# A helical minibinder on the surface of a CheW-like domain

The surface covered by this binder, on a bacterial CheW-like domain-containing protein, was made largely of short strands and a neighbouring loop rich in valine and proline, with charged residues at its margins. The binder, 65 residues long, lay against it with its second and third helices and the loop between them. All structures here, and the verdicts on binding drawn from them, were computed rather than measured.

Target sequence: MPDFPTGPGKKILDQVRRTQQDQLASETIDSPLQQYLSFLLNEDWYGLSVYHLVEVLPPPKITRVPSVPDHILGVINLRGEVLSTIDLKRFFGLPQGESTEDQAIVVVEHAGVRTGLLVDDIGDLVDLAPEDLSEEPLLAGTSQRVFFEGAAPWGEGFLTIIRPEGIFQAEGMYSYQG

Starting binder: QDIDEMFDEALKEFGFDDLTDEQKDEFKDAFNDFAEQYADFEDEGILYYILIQIFQIYYFYTYNQ

Predicted complex (target, then binder):
Amino acid sequence: MPDFPTGPGKKILDQVRRTQQDQLASETIDSPLQQYLSFLLNEDWYGLSVYHLVEVLPPPKITRVPSVPDHILGVINLRGEVLSTIDLKRFFGLPQGESTEDQAIVVVEHAGVRTGLLVDDIGDLVDLAPEDLSEEPLLAGTSQRVFFEGAAPWGEGFLTIIRPEGIFQAEGMYSYQG
Amino acid sequence: QDIDEMFDEALKEFGFDDLTDEQKDEFKDAFNDFAEQYADFEDEGILYYILIQIFQIYYFYTYNQ
Repeated sequence: MPDFPTGPGKKILDQVRRTQQDQLASETIDSPLQQYLSFLLNEDWYGLSVYHLVEVLPPPKITRVPSVPDHILGVINLRGEVLSTIDLKRFFGLPQGESTEDQAIVVVEHAGVRTGLLVDDIGDLVDLAPEDLSEEPLLAGTSQRVFFEGAAPWGEGFLTIIRPEGIFQAEGMYSYQG
Repeated sequence: QDIDEMFDEALKEFGFDDLTDEQKDEFKDAFNDFAEQYADFEDEGILYYILIQIFQIYYFYTYNQ
């Protein structure tokens, strides 16, 4: 059994808990910075708001569910909870690379539903003001706005921020809001 | 005890009337492989819960188009 959470994963989760509390309050108070978990898909940096982040773990055994779309890897057992998992590269139509030992599952939650996202590597937490995200690189196609909030300069390239709500909506996960 | 009875009950609950025998076998194989991760499950209620969760996931990704 893999040892979860250890090292960087535990530190990230501790920081995430603090940020989630601050962001829940921010609907009534303007917060200048938001925190994002960075990660790689191929050689490009992506991120998502820690508001949606539940946990990060090395990929456990994934059991393929018959007859689902290719971007659905299957199900995992997270401490007794059954979660679906999504290959983000297949979901976004990105080139498929070789699997690496740096891959991770990023567990996210929206409206009470959890799913796992397979990424190629985990980066650091990044503080950005949401107004610093530019939407212009994303607006070449309408589908980009559904899945991406914007992008900001980061390192030698860009950090592209994912809109998790778009992923949940596209997969029909909103039926649980009942 | 009787996985076939659990599957038949779950299939009826979800209304998956159009699954072929081959598809049902694939689901049973997936369920058995996945359930082994729960170690020594002996509680039929827990096993049925797991099965229902797998079927809910299948339903979400195949019928919510």

Each mutant was made from, and compared with, the best design up to that point, called the parent sequence. All changes were in the binder.

## Helix 2 and the target's strands

With F27L+F34H, the binder was predicted to end up binding far worse. Binder F27 had rested on target P66, and F34 on target T63, V75, I76, N77 and V82. The mutant could not be placed reliably on the target. A smaller, more polar histidine plausibly suited that largely hydrophobic patch poorly, although the two changes were not separated here.

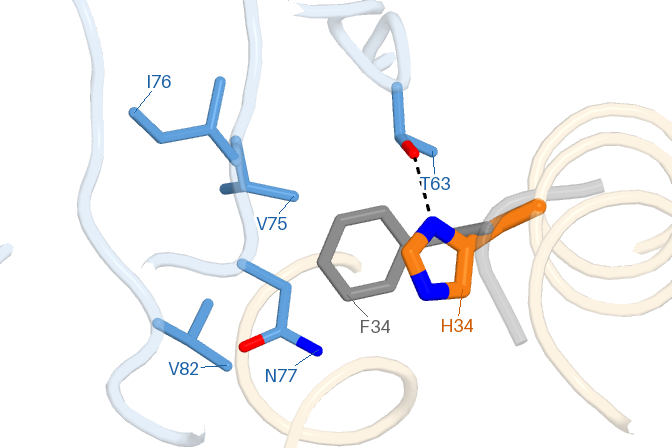
F34H beside target T63, V75, I76, N77 and V82, with the old side chain in gray, the new one in orange and target residues in blue. The close-ups each come from a single predicted structure, whose polar contacts are dashed; a bond that most other predictions lack is treated as absent in the text.

According to the structural model, F34Y+Y38K greatly decreased binding. Binder Y38 had lain against target N77 and G80, hydrogen bonding to the G80 backbone, and again no dependable arrangement of the complex emerged. Burying a hydroxyl at position 34, replacing the ring at 38 with a flexible cation, or both could have been responsible.

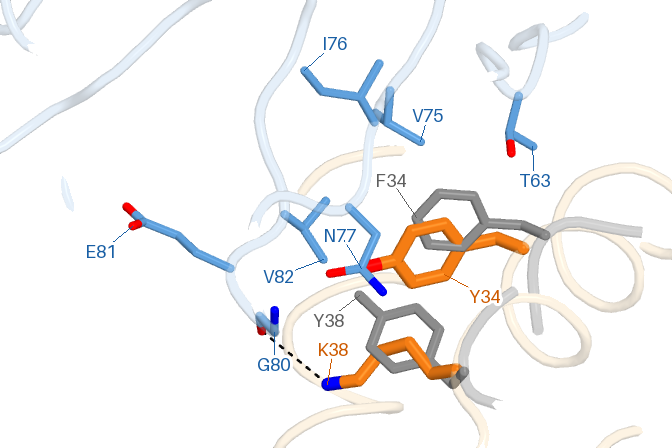
F34Y and Y38K with target T63, V75, I76, N77, G80 and V82.

## The end of helix 3 and the binder's connecting loop

The F60Q mutant was expected to associate about as readily as the parent sequence. The phenylalanine had only grazed target E171, whereas glutamine settled against target G172 and M173. These new contacts brought no evident benefit, and the change was not kept.

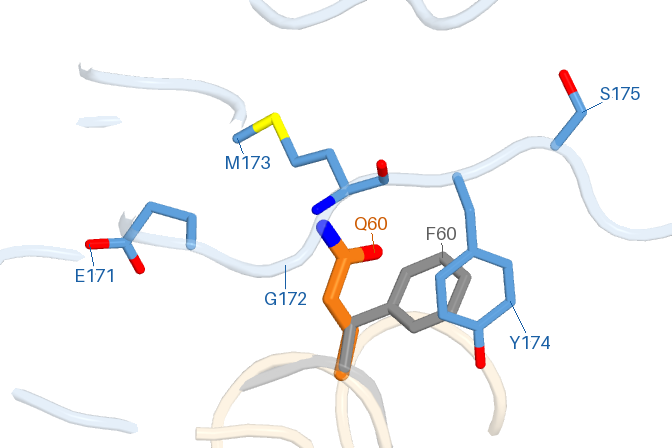
F60Q near target E171, G172 and M173.

Under Y61G, predicted binding was worse. The tyrosine had spanned target V68, I72, S84, E171 and M173 and made a hydrogen bond to S84; glycine scarcely reached target P69 and I72. The lost packing, perhaps together with glycine's tendency to loosen helices, apparently outweighed a new hydrogen bond from binder Y38 to target N77.

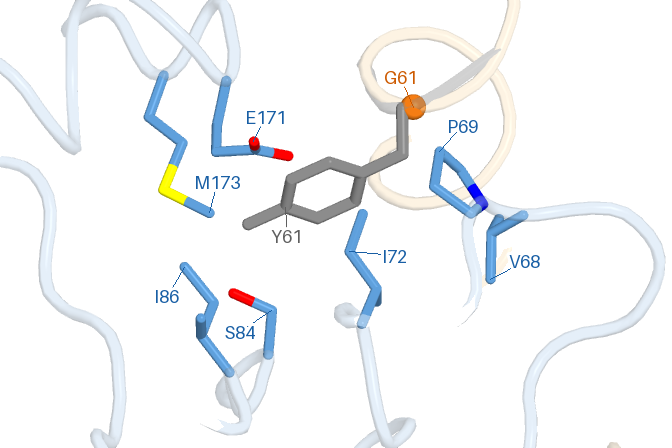
Y61G among target V68, P69, I72, S84, E171 and M173.

As for Y38F+T62N, the modelled binder bound better, and this mutant became the parent sequence. F38 gave up the hydrogen bond to target G80 but stayed against N77 and G80 and added V82. Position 62 exchanged packing on target V68 for a hydrogen bond to the backbone of target S67, an interaction to which asparagine's amide is well suited. Elsewhere, the backbone of binder Q37 bonded to target N77, and binder Y49 gained both packing on target V82 and a hydrogen bond to its backbone. Binder Y61 lost its bond to target S84 and its contact with M173. The gain could not be assigned to either change alone.

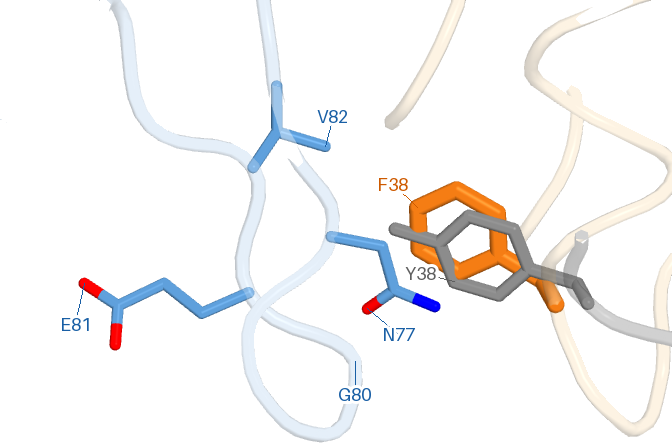
Y38F beside target N77, G80, E81 and V82.

## Outside the contact surface

The model indicated that D2T+N32F increased binding, and both changes were carried forward. Neither position touched the target consistently, before or after, so the contacts did not explain the result. An effect on the binder's own fold was possible.

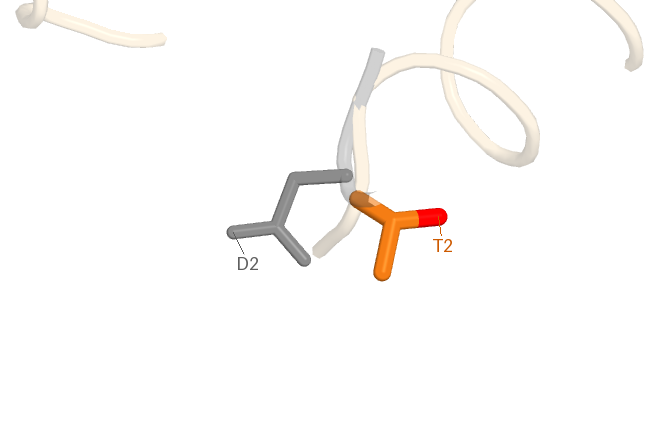
D2T, with no target residue near enough to be drawn.

## Along the target's proline-bearing loop

The D33E+N62E mutant was predicted to associate less readily than the parent sequence. E33 kept the salt bridge to target K61 and lay against K61 and T63, but lacked aspartate's hydrogen bond to T63. E62 lost the bond to the target S67 backbone and found no lasting replacement. Nearby, binder F60 left target E171, and binder Y61 lost its packing on target I72 and its hydrogen bond to E171. Loosening at the end of helix 3 was a plausible cause, though neither change was tested alone.

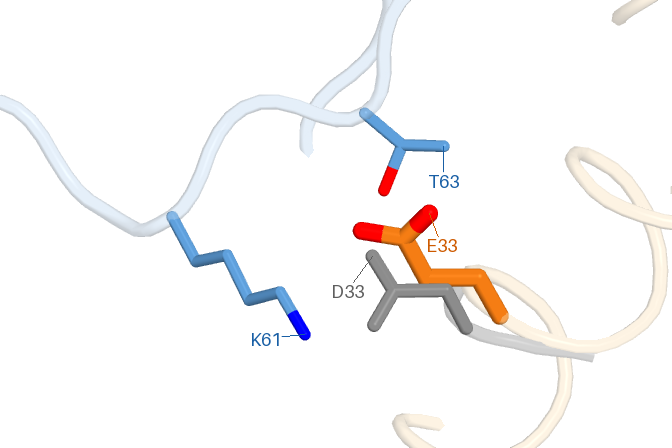
D33E with target K61 and T63.

Under F38W+Y61L, computed binding was far worse. Tryptophan met the same target residues as F38, and leucine still touched target V68, P69 and I72, but it could not reproduce the tyrosine's hydrogen bond to target E171. The bonds from binder D33 to target T63 and from binder Y49 to target V82 also disappeared. The shorter side chain at 61 or the extra bulk at 38 may have disturbed the fit.

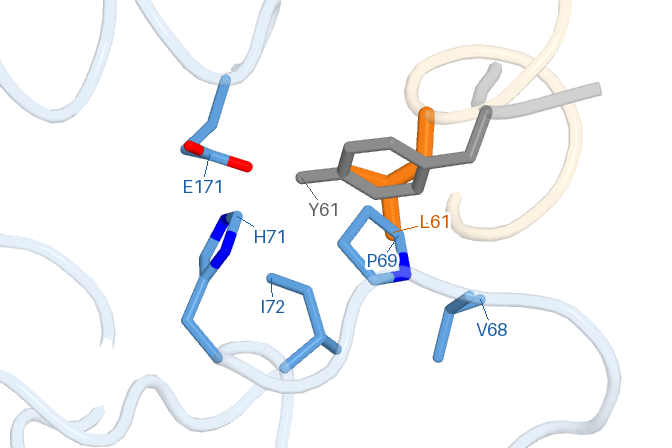
Y61L among target V68, P69, H71, I72 and E171.

With A30Y, the binder ended up binding far worse in the prediction. The alanine had sat just within reach of target T63, R64 and P66, and with tyrosine there the complex had no reliable geometry. Position 30 probably faced the target across a gap too narrow for a ring: sparse contact need not mean spare room.

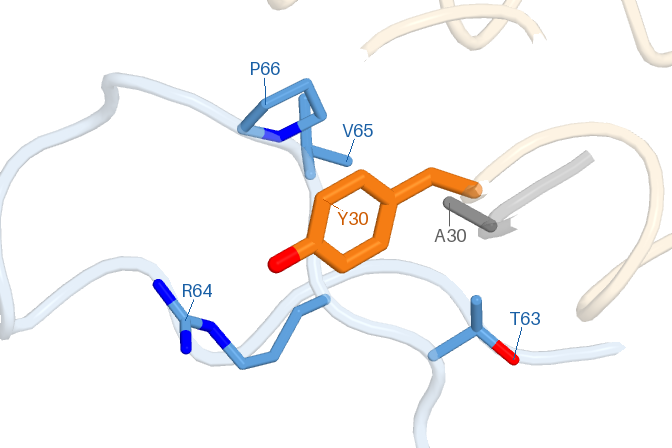
A30Y beside target T63, R64, V65 and P66.

## The margins near target Y176 and K61

According to the model, Q56N left binding essentially unaffected, and it was not retained. Glutamine had brushed target Y176, while the shorter asparagine made no regular contact. That marginal touch evidently contributed little.

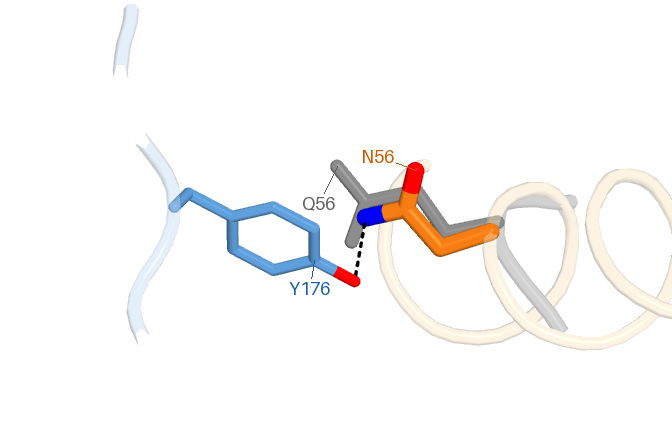
Q56N near target Y176.

The Q37R mutant was expected to associate less readily than the parent sequence. Arginine preserved the packing on target K61, the hydrogen bond to target T63 and the bond from its own backbone to target N77. It also brought a positive charge close to that lysine, making repulsion the likely cost.

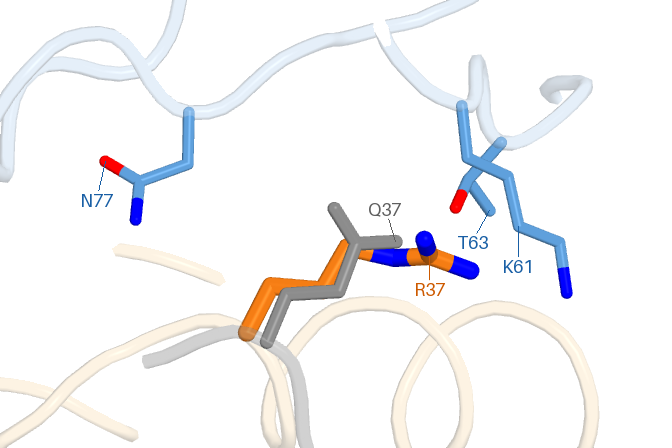
Q37R with target K61, T63 and N77.

Under Q37E+I50M, modelled binding was far worse. Despite its complementary charge, glutamate merely rested against target K61, and the hydrogen bonds to target T63 and N77 were gone. Methionine pressed on target V82, which isoleucine had hardly touched, while binder F38 lost its contact with V82 and binder Y49 its bond to that residue's backbone. Either the missing bonds at 37 or crowding by M50 could have accounted for the decline.

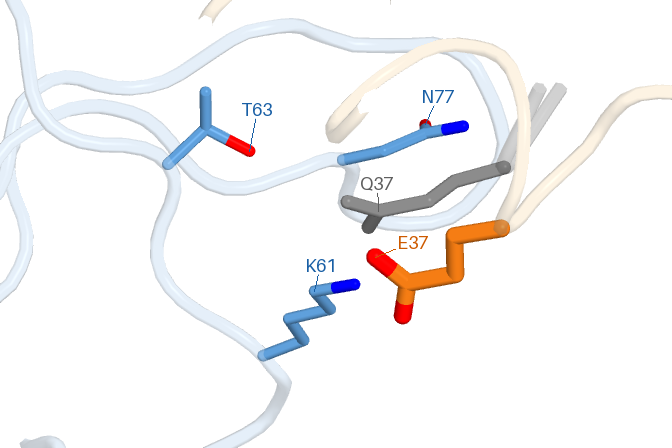
Q37E with target K61, T63 and N77.

## The two helices, from target K61 to E171

As for F27L, the binder was predicted to bind better, and the change entered the parent sequence. Leucine sat on target P66 as phenylalanine had, and binder Y58 now reached that proline too, although binder D33 lost its bond to target T63 and binder I54 its contact with target V65. The smaller side chain may have let the helices close around the proline. This also pointed to F34H as the liability in F27L+F34H, albeit in a different background.

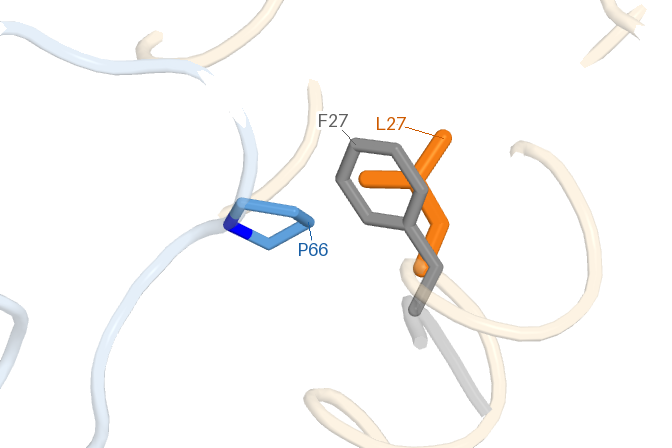
F27L beside target P66.

The structural model showed binding about unchanged by F60Y. Packing on target E171 and G172 gave way to a hydrogen bond to the E171 backbone, and binder D33 regained its bond to target T63. As with glutamine earlier, position 60 seemed to exchange contacts at little cost. The parent sequence kept phenylalanine.

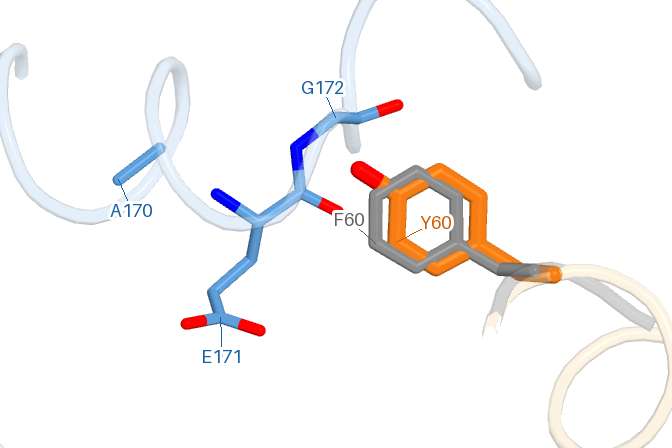
F60Y near target A170, E171 and G172.

The D33N mutant was computed to associate about as readily as the parent sequence and was not adopted. By this stage D33 only skimmed target K61 and T63, and asparagine skimmed T63 alone. With the salt bridge already absent, removing the charge presumably sacrificed little.

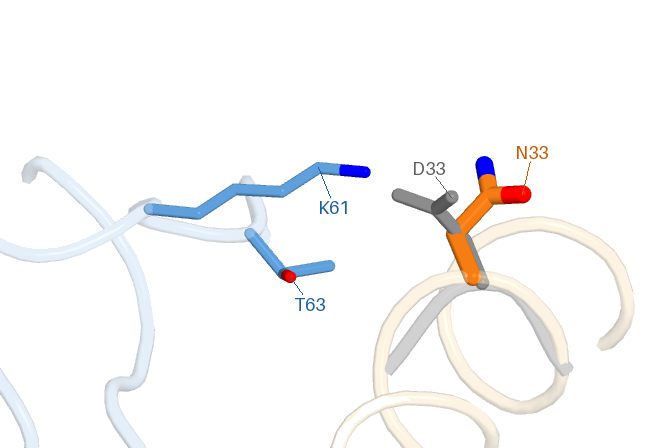
D33N with target K61 and T63.

Under L27W+Y61I, predicted binding was far worse. Tryptophan covered target V65 as well as P66, while isoleucine retained target V68, P69 and I72 but lost the hydrogen bond to E171. Binder Y58 gained contacts with target V65 and V68, yet binder Y49 came away from target V82 and binder I57 from V65. The result was consistent with a preference for tyrosine at 61, though bulk at 27 could also have contributed.

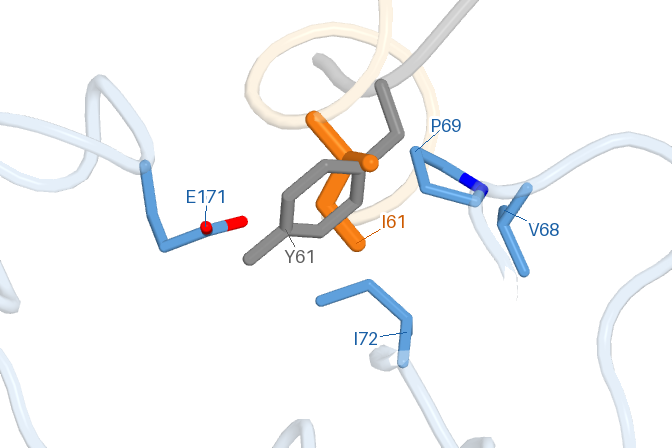
Y61I among target V68, P69, I72 and E171, with the old binder superimposed on the new pose.

With Y58M, the modelled binder ended up binding far worse. The tyrosine had lain on target P66 and S67, whereas methionine made only glancing contact from target V65 to V68. The binder shifted: its I57 and Y61 engaged target S84, but its E26 left target P66, its Q37 left target K61, and its Y49 lost the bond to target V82. The broad, rigid ring probably helped set the position of the whole binder.

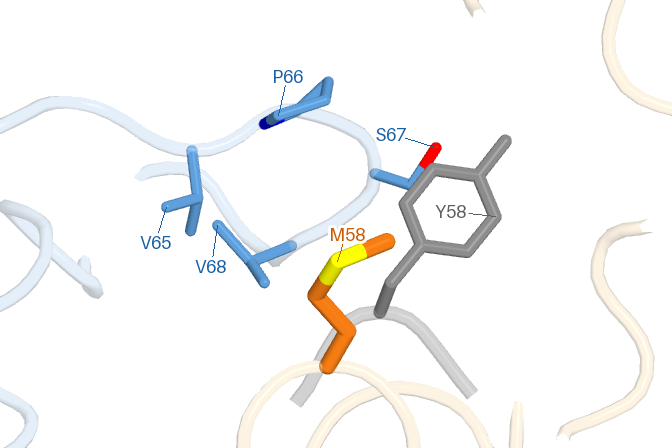
Y58M beside target V65, P66, S67 and V68.

According to the model, Q37N+Q56R left binding much as it was, and the parent sequence stood. Asparagine lost glutamine's contacts with target K61 and T63 but kept the backbone hydrogen bond to target N77. R56 lightly touched target Y176 and Q177, and binder D33 bonded to target T63 again, possibly compensating for the shorter amide.

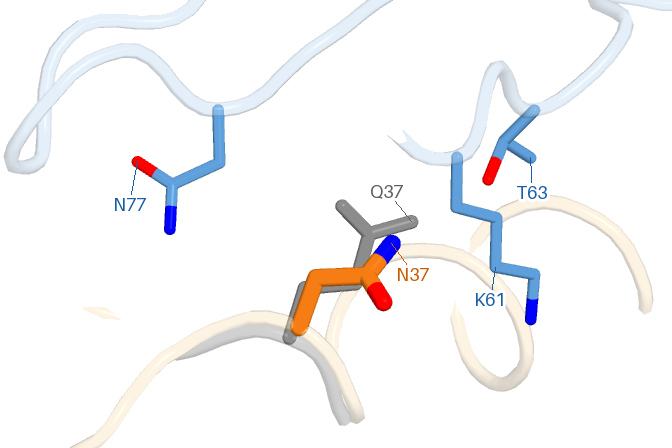
Q37N with target K61, T63 and N77.

## The interface as a whole

The best design carried D2T+F27L+N32F+Y38F+T62N. Its interface was modelled with confidence, and it was predicted to bind far better than the starting binder.

Final binder: QTIDEMFDEALKEFGFDDLTDEQKDELKDAFFDFAEQFADFEDEGILYYILIQIFQIYYFYNYNQ

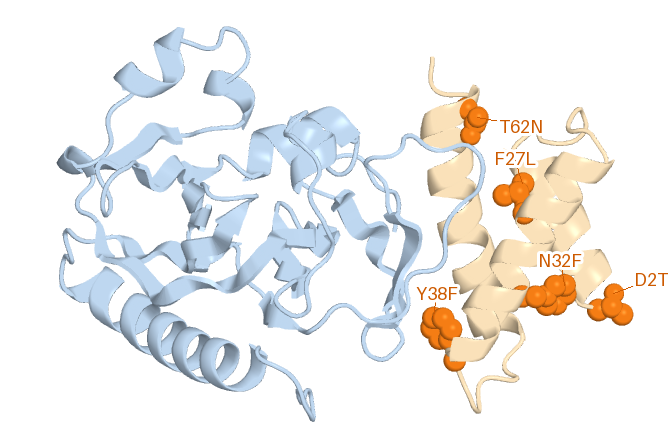
The final complex, with the target in pale blue, the binder in pale orange and side chains that differ from the start as orange spheres.

The predictions favored a binder that laid aromatic side chains across this target: phenylalanine at 34 on the patch around target V75 and V82, tyrosine at 58 on target P66 and S67, and tyrosine at 61 on target V68, P69 and I72, within hydrogen-bonding reach of E171. Single changes supported the roles of 58 and 61, while the case for 34 rested on paired ones. Near target P66, leucine was preferred to phenylalanine at binder position 27, and alanine to tyrosine at 30. Binder F38 and N62 were favored as a pair, as were T2 and F32 outside the interface.

The favored polar contacts included hydrogen bonds from binder Y49 and N62 to the backbone of target V82 and S67, and a neutral amide residue at 37 whose backbone bonded to target N77. Binder positions 56 and 60 tolerated the alternatives tried, and 33 tolerated asparagine. The predictions argued against a large ring at 30, a positive charge at 37 beside target K61, removal of the tyrosines at 58 and 61 and, less certainly, a more polar ring at 34.